The binder covered a largely polar surface of integration host factor subunit alpha from Thermodesulfobacteriota: the end of a helix, the short loop after it, and neighboring strands rich in lysine and arginine. It was an antibody Fv with a heavy and a light chain, numbered here sequentially along each chain. The structures and binding effects described below were all computed, and none was measured.

Target sequence: MTLTKADIVEKVYAAHGRMTRIQAVEAVEAFLRLSKSTLIEGSNLRLSGFGKFNIRDKNPRRGRNPKTGDDLTLDARRVVTFKPSGKLKAKINEGS

Starting binder: VH: QVQLQQSDAELVKPGASVKISCKASGYTFTDHAMHWVKQKPEQGLEWIGYIDPDDGYTKYNEKFKGKATLTADKSSSTAYMQLNSLTSEDSAVYFCKMAAFYYWGQGTTLTVSS VL: DIVMTQSQKFMSTSLGNRVSVTCKASQNIDDVLAWFQQKPGQSPKTLIYSASRRFSGVPDRFTGSGSGTDFTLTINNVQSEDLAEYFCQQYISRSYTFGGGTKLEIK

Modelled complex:
């Protein structure tokens, strides 16, 4: 079972009796928007006890067209990386 | 308060190398990439590259590969840019900048002359 | 690389007027654009990010607009301290290119 944005909204709504469902949607969407902009700006998204996200700008890579065999250059890209906190690592490895 | 304090102006001869420093304070140094920018009169601003001080990852503008080398020292919260094989074309003001646009250092003027 | 073009190199205005500085990107950059102010003899300062959001401490008379390829910095009620050069910068791509700048003169 996959936890979705909609599931998170429902949990936020359920946890806060004074919040409307619309406000819960807006809160979750604001968090995602801020997270995206932070990474694009070249800042780390650090969530204490969970981990740290950051962006990397990758160089173009050489590849092959699988249909023709011709050389091609894969466009440079941005990727997001994640480094788990020590607390998260310990939690995931519990019971070893 | 965020502050980026750069090293003093440099006057150097062609062929030499120089290392410009940028000391950060007022924020967690390892949470933000440090960018470097070159400014010449009449030619505007050029992005040189950035370093992530957390793990040392660097990305360079292709124009500056081989010319600039970016490093960072977590313990002193200081970023460095070394410029090699200096020519008169390297005479400029150089800025460090926190992340893509947050805060700028005061600039370091480099003059390369005979 | 994404080319950022500021077609007006110089602009002249009077105190209290409204002036608009334009910036054009060679391809779509969504709203991932910043504006900087550089006063004579000083380092740049950030005015606007995300095309329209004012950075901390920036007066309300500075507004940014646009998305895609066409962007505008508007300065309302121009003050004498607004004498500066204004630059746009895209930060959507790995090249982080700047516009050529627009120098604002105040008569």
């Amino acid at each position: 079972m996959t936890l979705t944005k909609a599931d998170i909204v429902e949990k936020v709504y359920a946890a806060h009796g004074r919040m409307t469902r619309i406000q819960a949607v807006e809160a979750v969407e604001a968090f995602l928007r801020l997270s995206k902009s932070t990474l694009i700006e070249g800042s780390n998204l650090r969530l204490s006890g969970f981990g740290k996200f950051n962006i990397r700008d990758k160089n173009p890579r050489r590849g092959r067209n699988p249909k023709t065999g011709d050389d091609l250059t894969l466009d440079a890209r941005r990727v997001v990386t994640f480094k788990p906190s020590g607390k998260l690592k310990a939690k995931i490895n519990e019971g070893s | 308060q965020v502050q980026l304090q750069q090293s003093d102006a440099e006057l150097v001869k062609p062929g030499a190398s120089v290392k410009i420093s940028c000391k950060a304070s007022g924020y967690t140094f390892t949470d933000h990439a440090m960018h470097w920018v070159k400014q010449k009169p009449e030619q505007g601003l050029e992005w040189i590259g950035y370093i992530d001080p957390d793990d040392g990852y660097t990305k360079y503008n292709e124009k500056f590969k081989g010319k600039a080398t970016l490093t960072a020292d977590k313990s002193s919260s200081t970023a460095y840019m070394q410029l090699n094989s200096l020519t008169s074309e390297d005479s400029a003001v150089y800025f460090c900048k926190m992340a893509a646009f947050y805060y700028w250092g005061q600039g370091t003027t480099l003059t390369v002359s005979s | 690389d994404i080319v950022m073009t500021q077609s007006q190199k110089f602009m002249s205005t009077s105190l209290g007027n409204r002036v608009s500085v334009t910036c054009k990107a060679s391809q779509n950059i969504d709203d991932v654009l910043a504006w900087f102010q550089q006063k004579p003899g000083q380092s740049p300062k950030t005015l606007i990010y995300s095309a329209s959001r004012r950075f901390s401490g920036v007066p309300d008379r500075f507004t940014g607009s646009g998305s895609g390829t066409d962007f505008t910095l508007t300065i309302n009620n121009v003050q004498s301290e607004d004498l500066a050069e204004y630059f746009c910068q895209q930060y959507i791509s790995r090249s982080y290119t700047f516009g050529g700048g627009t120098k604002l003169e105040i008569k």

In the starting model, heavy CDR-H1 lay along the target loop from G42 to N44, and CDR-H3 met target E41 at the helix end. CDR-H2 faced the strands, with aspartates opposite target K52 and R56 and tyrosines around D57. Light CDR-L3 reached target I40, D57 and R78. Each design was built on, and compared with, the best one so far, called the working design.

Heavy D52N, in CDR-H2, was predicted to improve binding. The aspartate had rested against target R56 and formed a salt bridge with it, whereas the asparagine hydrogen bonded to target N44. Nearby, heavy D54 and D55 gained hydrogen bonds to target N54, and D54 settled against K52, although heavy Y102 lost its packing against target S43. With heavy D55 also paired with R56, the charge at position 52 may have been dispensable, and an amide able to donate a hydrogen bond probably suited this acidic loop better. This became the working design.

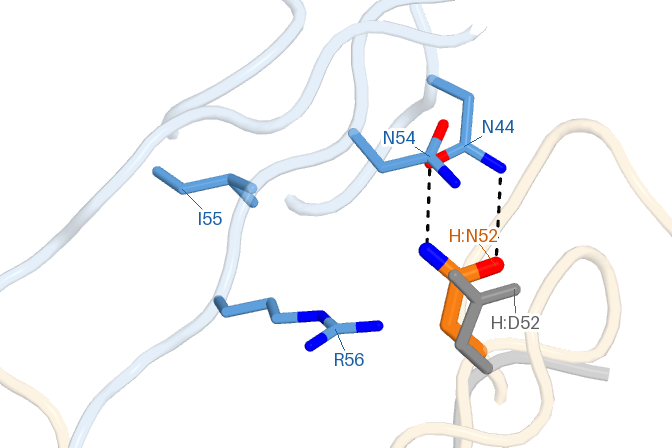
Heavy D52N with target N44, N54, I55 and R56, showing the old side chain in gray, the new one in orange and the target residues in blue. These views use one predicted model apiece and draw its polar contacts as dashes; the description keeps to bonds found in a majority of the models.

With heavy D31T in CDR-H1, predicted binding was reduced. Threonine kept the main-chain hydrogen bond to target N44 but lost the aspartate's salt bridge to R46, while heavy A99 came up against target G42. The contacts alone could not show whether the missing charge or threonine's branched shape was responsible. The aspartate stayed.

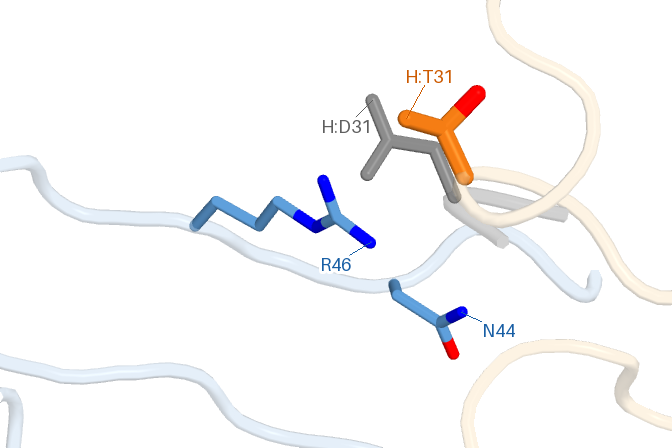
Heavy D31T beside target N44 and R46.

Light Y91W, in CDR-L3, was predicted to weaken binding. Like the tyrosine, tryptophan lay against target I40 and E41 and hydrogen bonded through its backbone to R78. Light R94 meanwhile traded contact with target P60 for contact with R78. The larger ring found no new partner, and these small changes did not clearly explain the loss. Tyrosine was retained.

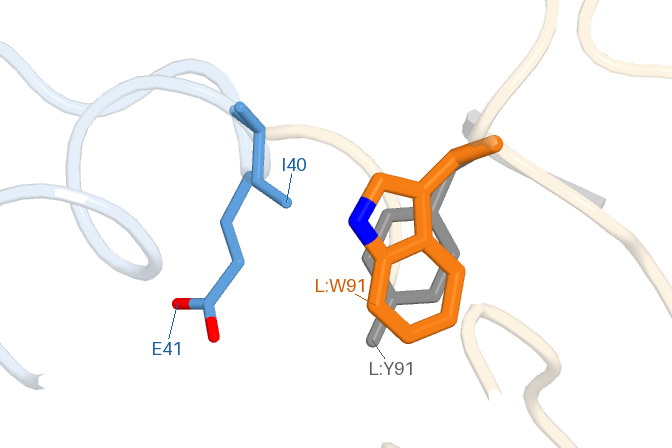
Light Y91W beside target I40 and E41.

The next design combined heavy A33Q in CDR-H1 with light S95P in CDR-L3, and the modelled interaction got stronger. Glutamine preserved the alanine's main-chain hydrogen bond to target G42 and added packing against it, plausibly using the room that a glycine leaves. Neither serine nor proline at light 95 made steady contact with the target, but the surrounding loop changed its contacts. Light R94 gained a salt bridge to target D57 while also pressing against the like-charged R78. Light Y91 and I92 lost their backbone hydrogen bonds to R78, and Y91 drew away from E41. Either replacement could have supplied the gain, and both entered the working design.

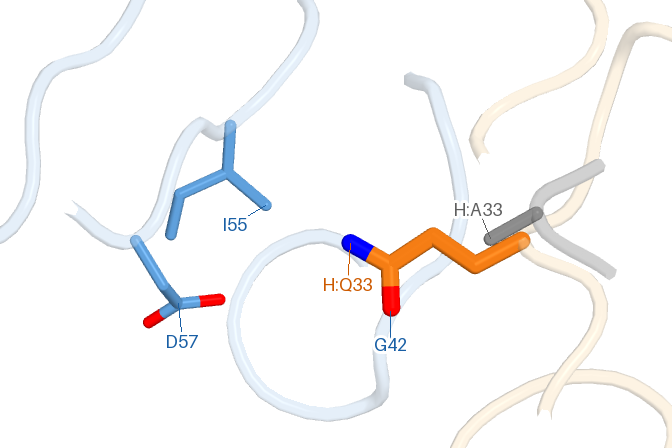
Heavy A33Q with target G42, I55 and D57.

Light Y49K, a framework replacement, left predicted binding essentially unchanged. The tyrosine had only grazed target E41, and lysine formed a salt bridge with it. An exposed ion pair often does little more than repay the cost of shedding water and ordering a flexible side chain, which may have been the case here. The lysine was not adopted.

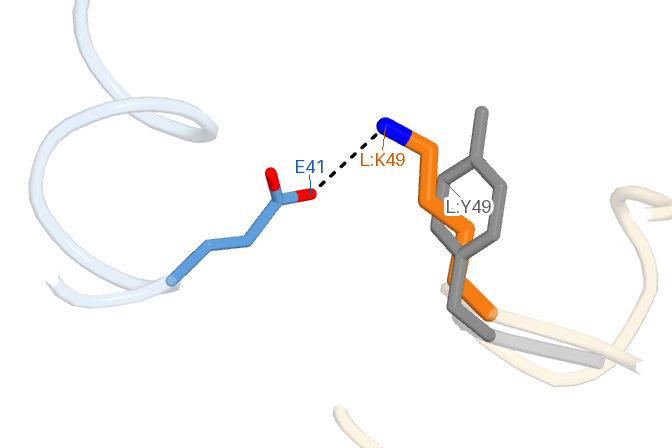
Light Y49K opposite target E41.

Heavy Y57F/Y102D, spanning CDR-H2 and CDR-H3, was predicted to impair binding. Y57 had lain against target R56 and hydrogen bonded to the backbone of D57; phenylalanine, lacking the hydroxyl, simply packed against D57. Y102 had covered target E41 and hydrogen bonded to E41 and S43, whereas aspartate put a negative charge beside that glutamate. The binder shifted on the target. Heavy D31 gained contacts with target N44 and K52, but heavy T30 and N52 lost hydrogen bonds to N44, as did heavy Y50 to the D57 backbone. Repulsion and lost hydrogen bonds were both plausible causes, and neither replacement was kept.

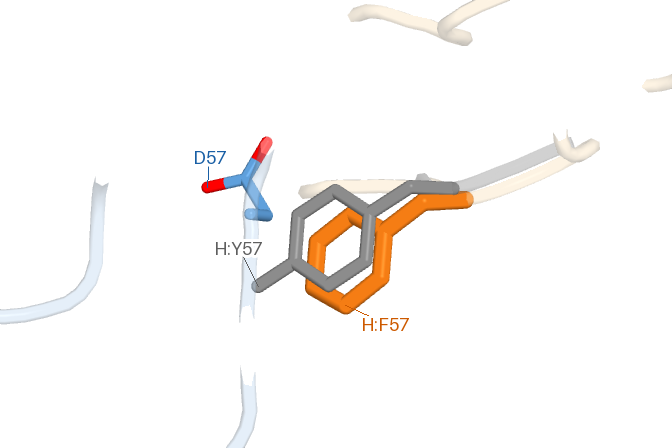
Heavy Y57F near target D57, with the old binder superimposed on the new pose.

Predicted binding was about the same after light V32T in CDR-L1. Valine and threonine are similar in shape, and each only brushed target I40. The added hydroxyl found no partner on the target, so there was apparently little to gain or lose. Valine remained.

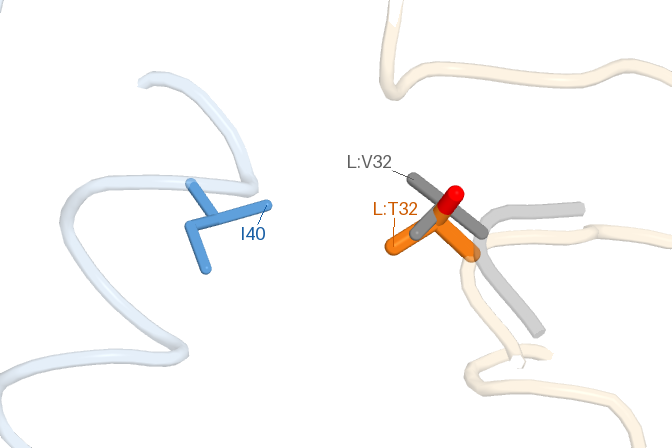
Light V32T near target I40.

Heavy F101V, in CDR-H3, made no appreciable difference to the modelled interaction. The phenylalanine ring had rested on target E41, which the shorter valine hardly reached. Light Y49 and Y91 came into contact with E41, however, and heavy A99 with G42, so neighbors may have made up for the missing ring. The working design kept phenylalanine.

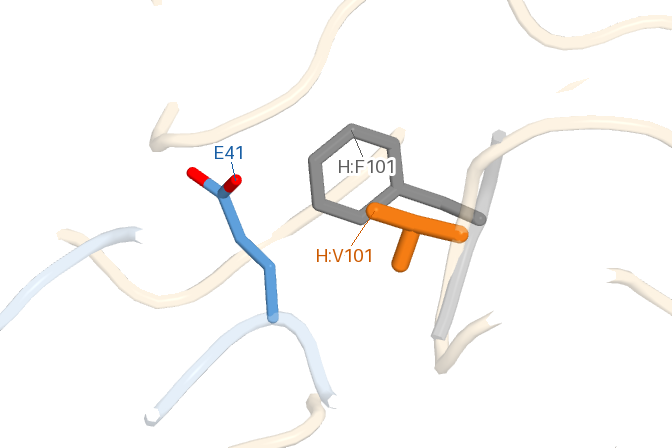
Heavy F101V beside target E41.

The design carrying heavy D55H in CDR-H2 and light D30E in CDR-L1 was expected to be a much weaker binder. Histidine maintained the hydrogen bond to target N54 but gave up the salt bridge to R56. Heavy Y50 also lost its hydrogen bond to the target D57 backbone, heavy N52 its bond to N44, and heavy D54 its packing against K52, although light I92 regained its bond to R78. Neither acid at light 30 had a steady target contact. This suggested that removing the remaining charged partner of R56 had unsettled CDR-H2, though the paired change could not prove it. Both replacements were dropped.

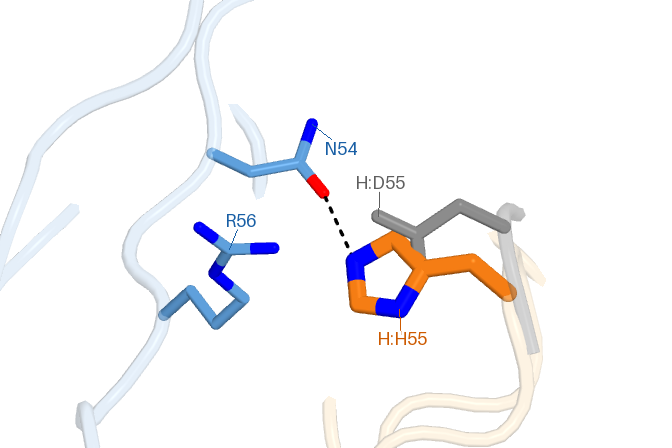
Heavy D55H with target N54 and R56.

Light R94M/Y96A, both in CDR-L3, was predicted to strengthen binding. The arginine had formed a salt bridge with target D57 but also crowded the positive R78. Methionine kept the packing against D57 without either charge interaction. Y96 by then made only glancing contact with R78, and alanine made no steady contact. Light Y91 and I92 recovered their backbone hydrogen bonds to R78, and Y91 returned to target E41. Relief of repulsion, extra room or both may have let the loop seat better. The pair was carried forward together.

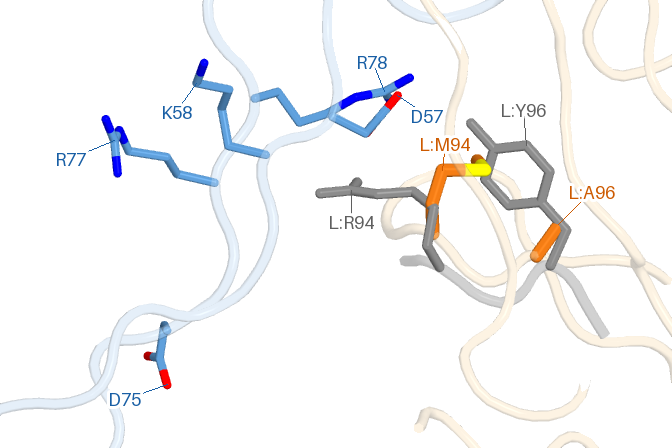
Light R94M/Y96A with target D57, K58, D75, R77 and R78.

Predicted binding fell sharply with heavy Q33Y/A99L, in CDR-H1 and CDR-H3. Tyrosine kept the glutamine's contacts with target G42 and added a hydrogen bond to the I55 backbone. A99 had lightly touched target E41, G42 and S43, and leucine was similarly loose against I40 and E41. Heavy K59 gained a hydrogen bond to the target D57 backbone and light V32 packed against I40, but heavy Y50 lost its bond to that backbone, and heavy D54 and D55 lost theirs to target N54. The added bulk may have displaced CDR-H2, though it could not be pinned on either residue. The design was set aside.

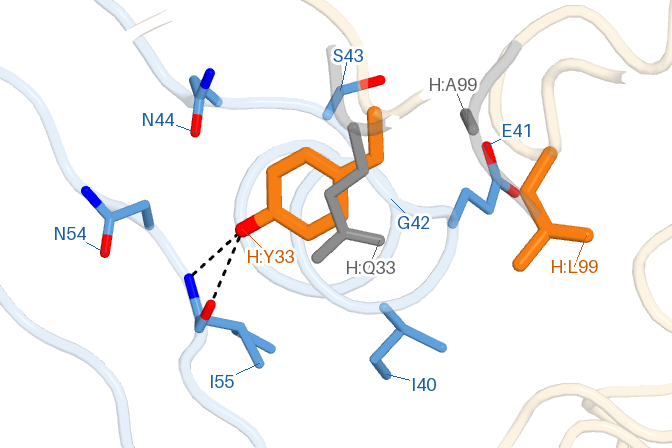
Heavy Q33Y/A99L with target I40, E41, G42, S43, N44, N54 and I55.

The modelled interaction got weaker with heavy D54E/D55H in CDR-H2. Glutamate preserved the salt bridge to target K52 but not the aspartate's packing there or its hydrogen bond to N54. Histidine hydrogen bonded to N54 and lay against it, again without a salt bridge to R56. Light R53 also approached the like-charged target R33. Both designs containing H55 had lost the R56 pairing and fared worse, which pointed to a need for an acid there, although H55 was never tried alone. Both aspartates stayed.

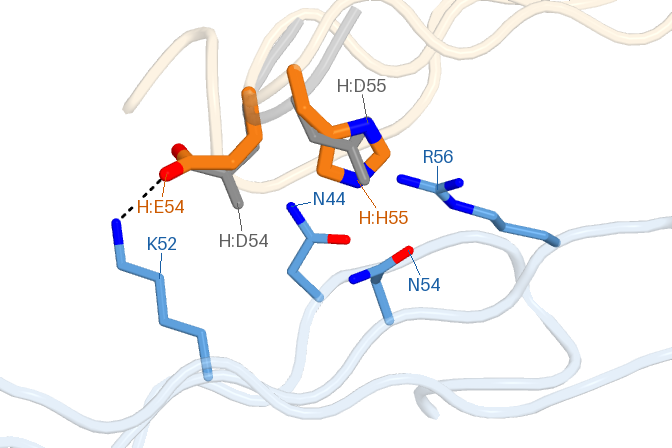
Heavy D54E/D55H with target N44, K52, N54 and R56.

For heavy T30N, in CDR-H1, predicted binding was unchanged. Both residues hydrogen bonded to target N44 through their backbone, which probably made the side chain unimportant. Threonine was kept.

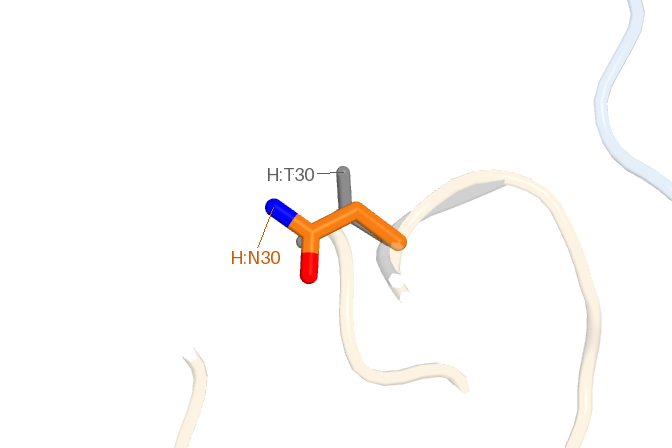
Heavy T30N, with no target residue near enough to be drawn.

Heavy A100S/F101V, in CDR-H3, was expected to bind about as well as the working design. Serine retained the alanine's packing and main-chain hydrogen bond with target E41 and added another bond to its backbone. Valine this time packed against E41, as phenylalanine had. Heavy A99, light V32 and light Y49 closed on target G42, I40 and E41, respectively. Since F101V alone had been neutral, the serine's extra bond appeared to add little. Neither replacement was adopted.

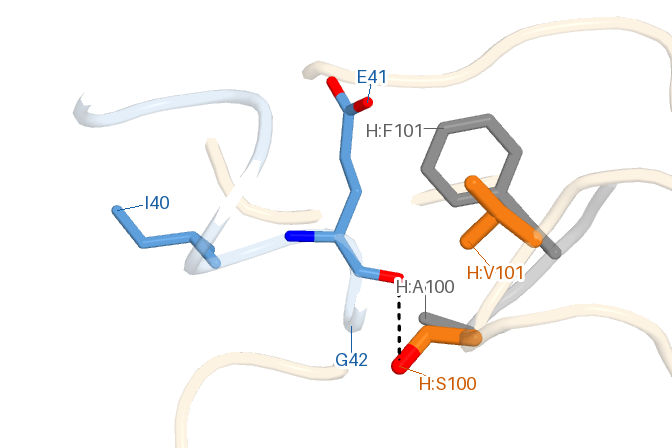
Heavy A100S/F101V with target I40, E41 and G42.

Heavy D31G, in CDR-H1, had no clear effect on predicted binding. Glycine kept the main-chain hydrogen bond to target N44 and lost the salt bridge to R46, just as threonine had. The missing bridge was therefore unlikely to explain the threonine result by itself, and a branched side chain may have suited the local backbone poorly. Aspartate remained in place.

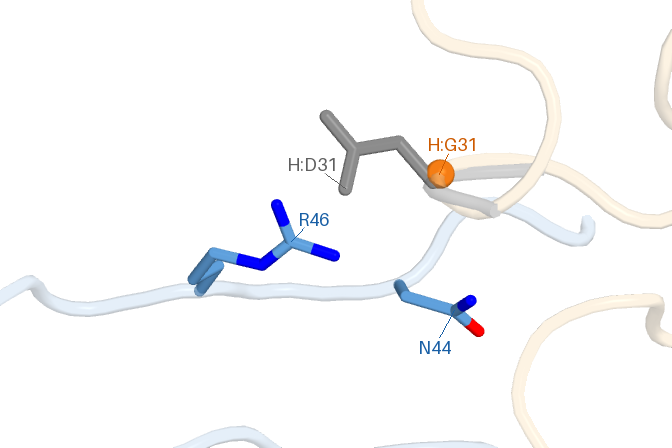
Heavy D31G beside target N44 and R46.

The best design overall carried heavy A33Q/D52N and light R94M/S95P/Y96A. It had a confidently modelled interface and was predicted to bind much more strongly than the starting antibody.

Final binder: VH: QVQLQQSDAELVKPGASVKISCKASGYTFTDHQMHWVKQKPEQGLEWIGYINPDDGYTKYNEKFKGKATLTADKSSSTAYMQLNSLTSEDSAVYFCKMAAFYYWGQGTTLTVSS VL: DIVMTQSQKFMSTSLGNRVSVTCKASQNIDDVLAWFQQKPGQSPKTLIYSASRRFSGVPDRFTGSGSGTDFTLTINNVQSEDLAEYFCQQYISMPATFGGGTKLEIK

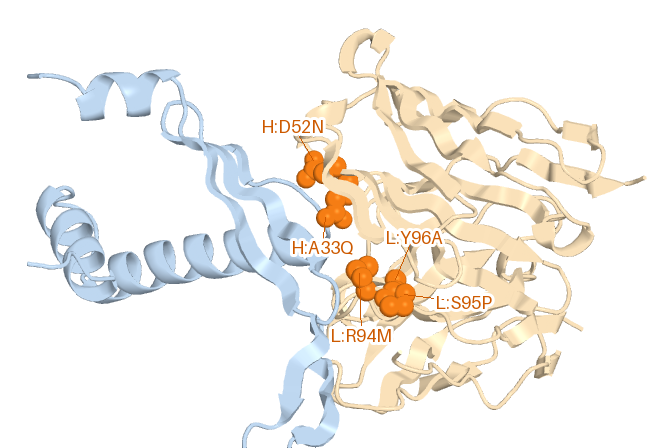
The final complex, with the target in pale blue, the binder in pale orange and the side chains that differ from the start as orange spheres.

Taken together, the predictions favored a binder that followed target E41 to N44 with backbone hydrogen bonds from heavy 30, 31, 33 and 100, and met the basic strand with short acids at heavy 54 and 55, opposite K52 and R56. They preferred a neutral amide at heavy 52, facing target N44, and tyrosine over tryptophan at light 91, against I40 and E41. The favored design also kept heavy H32 by target S43, heavy Y50, Y57 and K59 around D57, and heavy Y102 at E41 and S43. Heavy Q33 with light P95, and uncharged light M94 with small A96, were favored as pairs, the latter accompanying renewed backbone bonds to target R78.

The predictions argued against threonine at heavy 31 and, on evidence from paired replacements, against losing the acid at heavy 55, enlarging heavy 33 and 99 together, or combining an acid at heavy 102 with loss of the heavy 57 hydroxyl. Heavy 30 and 101 and light 32 and 49 tolerated the alternatives tried. An extra salt bridge or hydrogen bond was no guarantee of better predicted binding, and designs that disrupted the polar contacts of CDR-H2 consistently fared worse.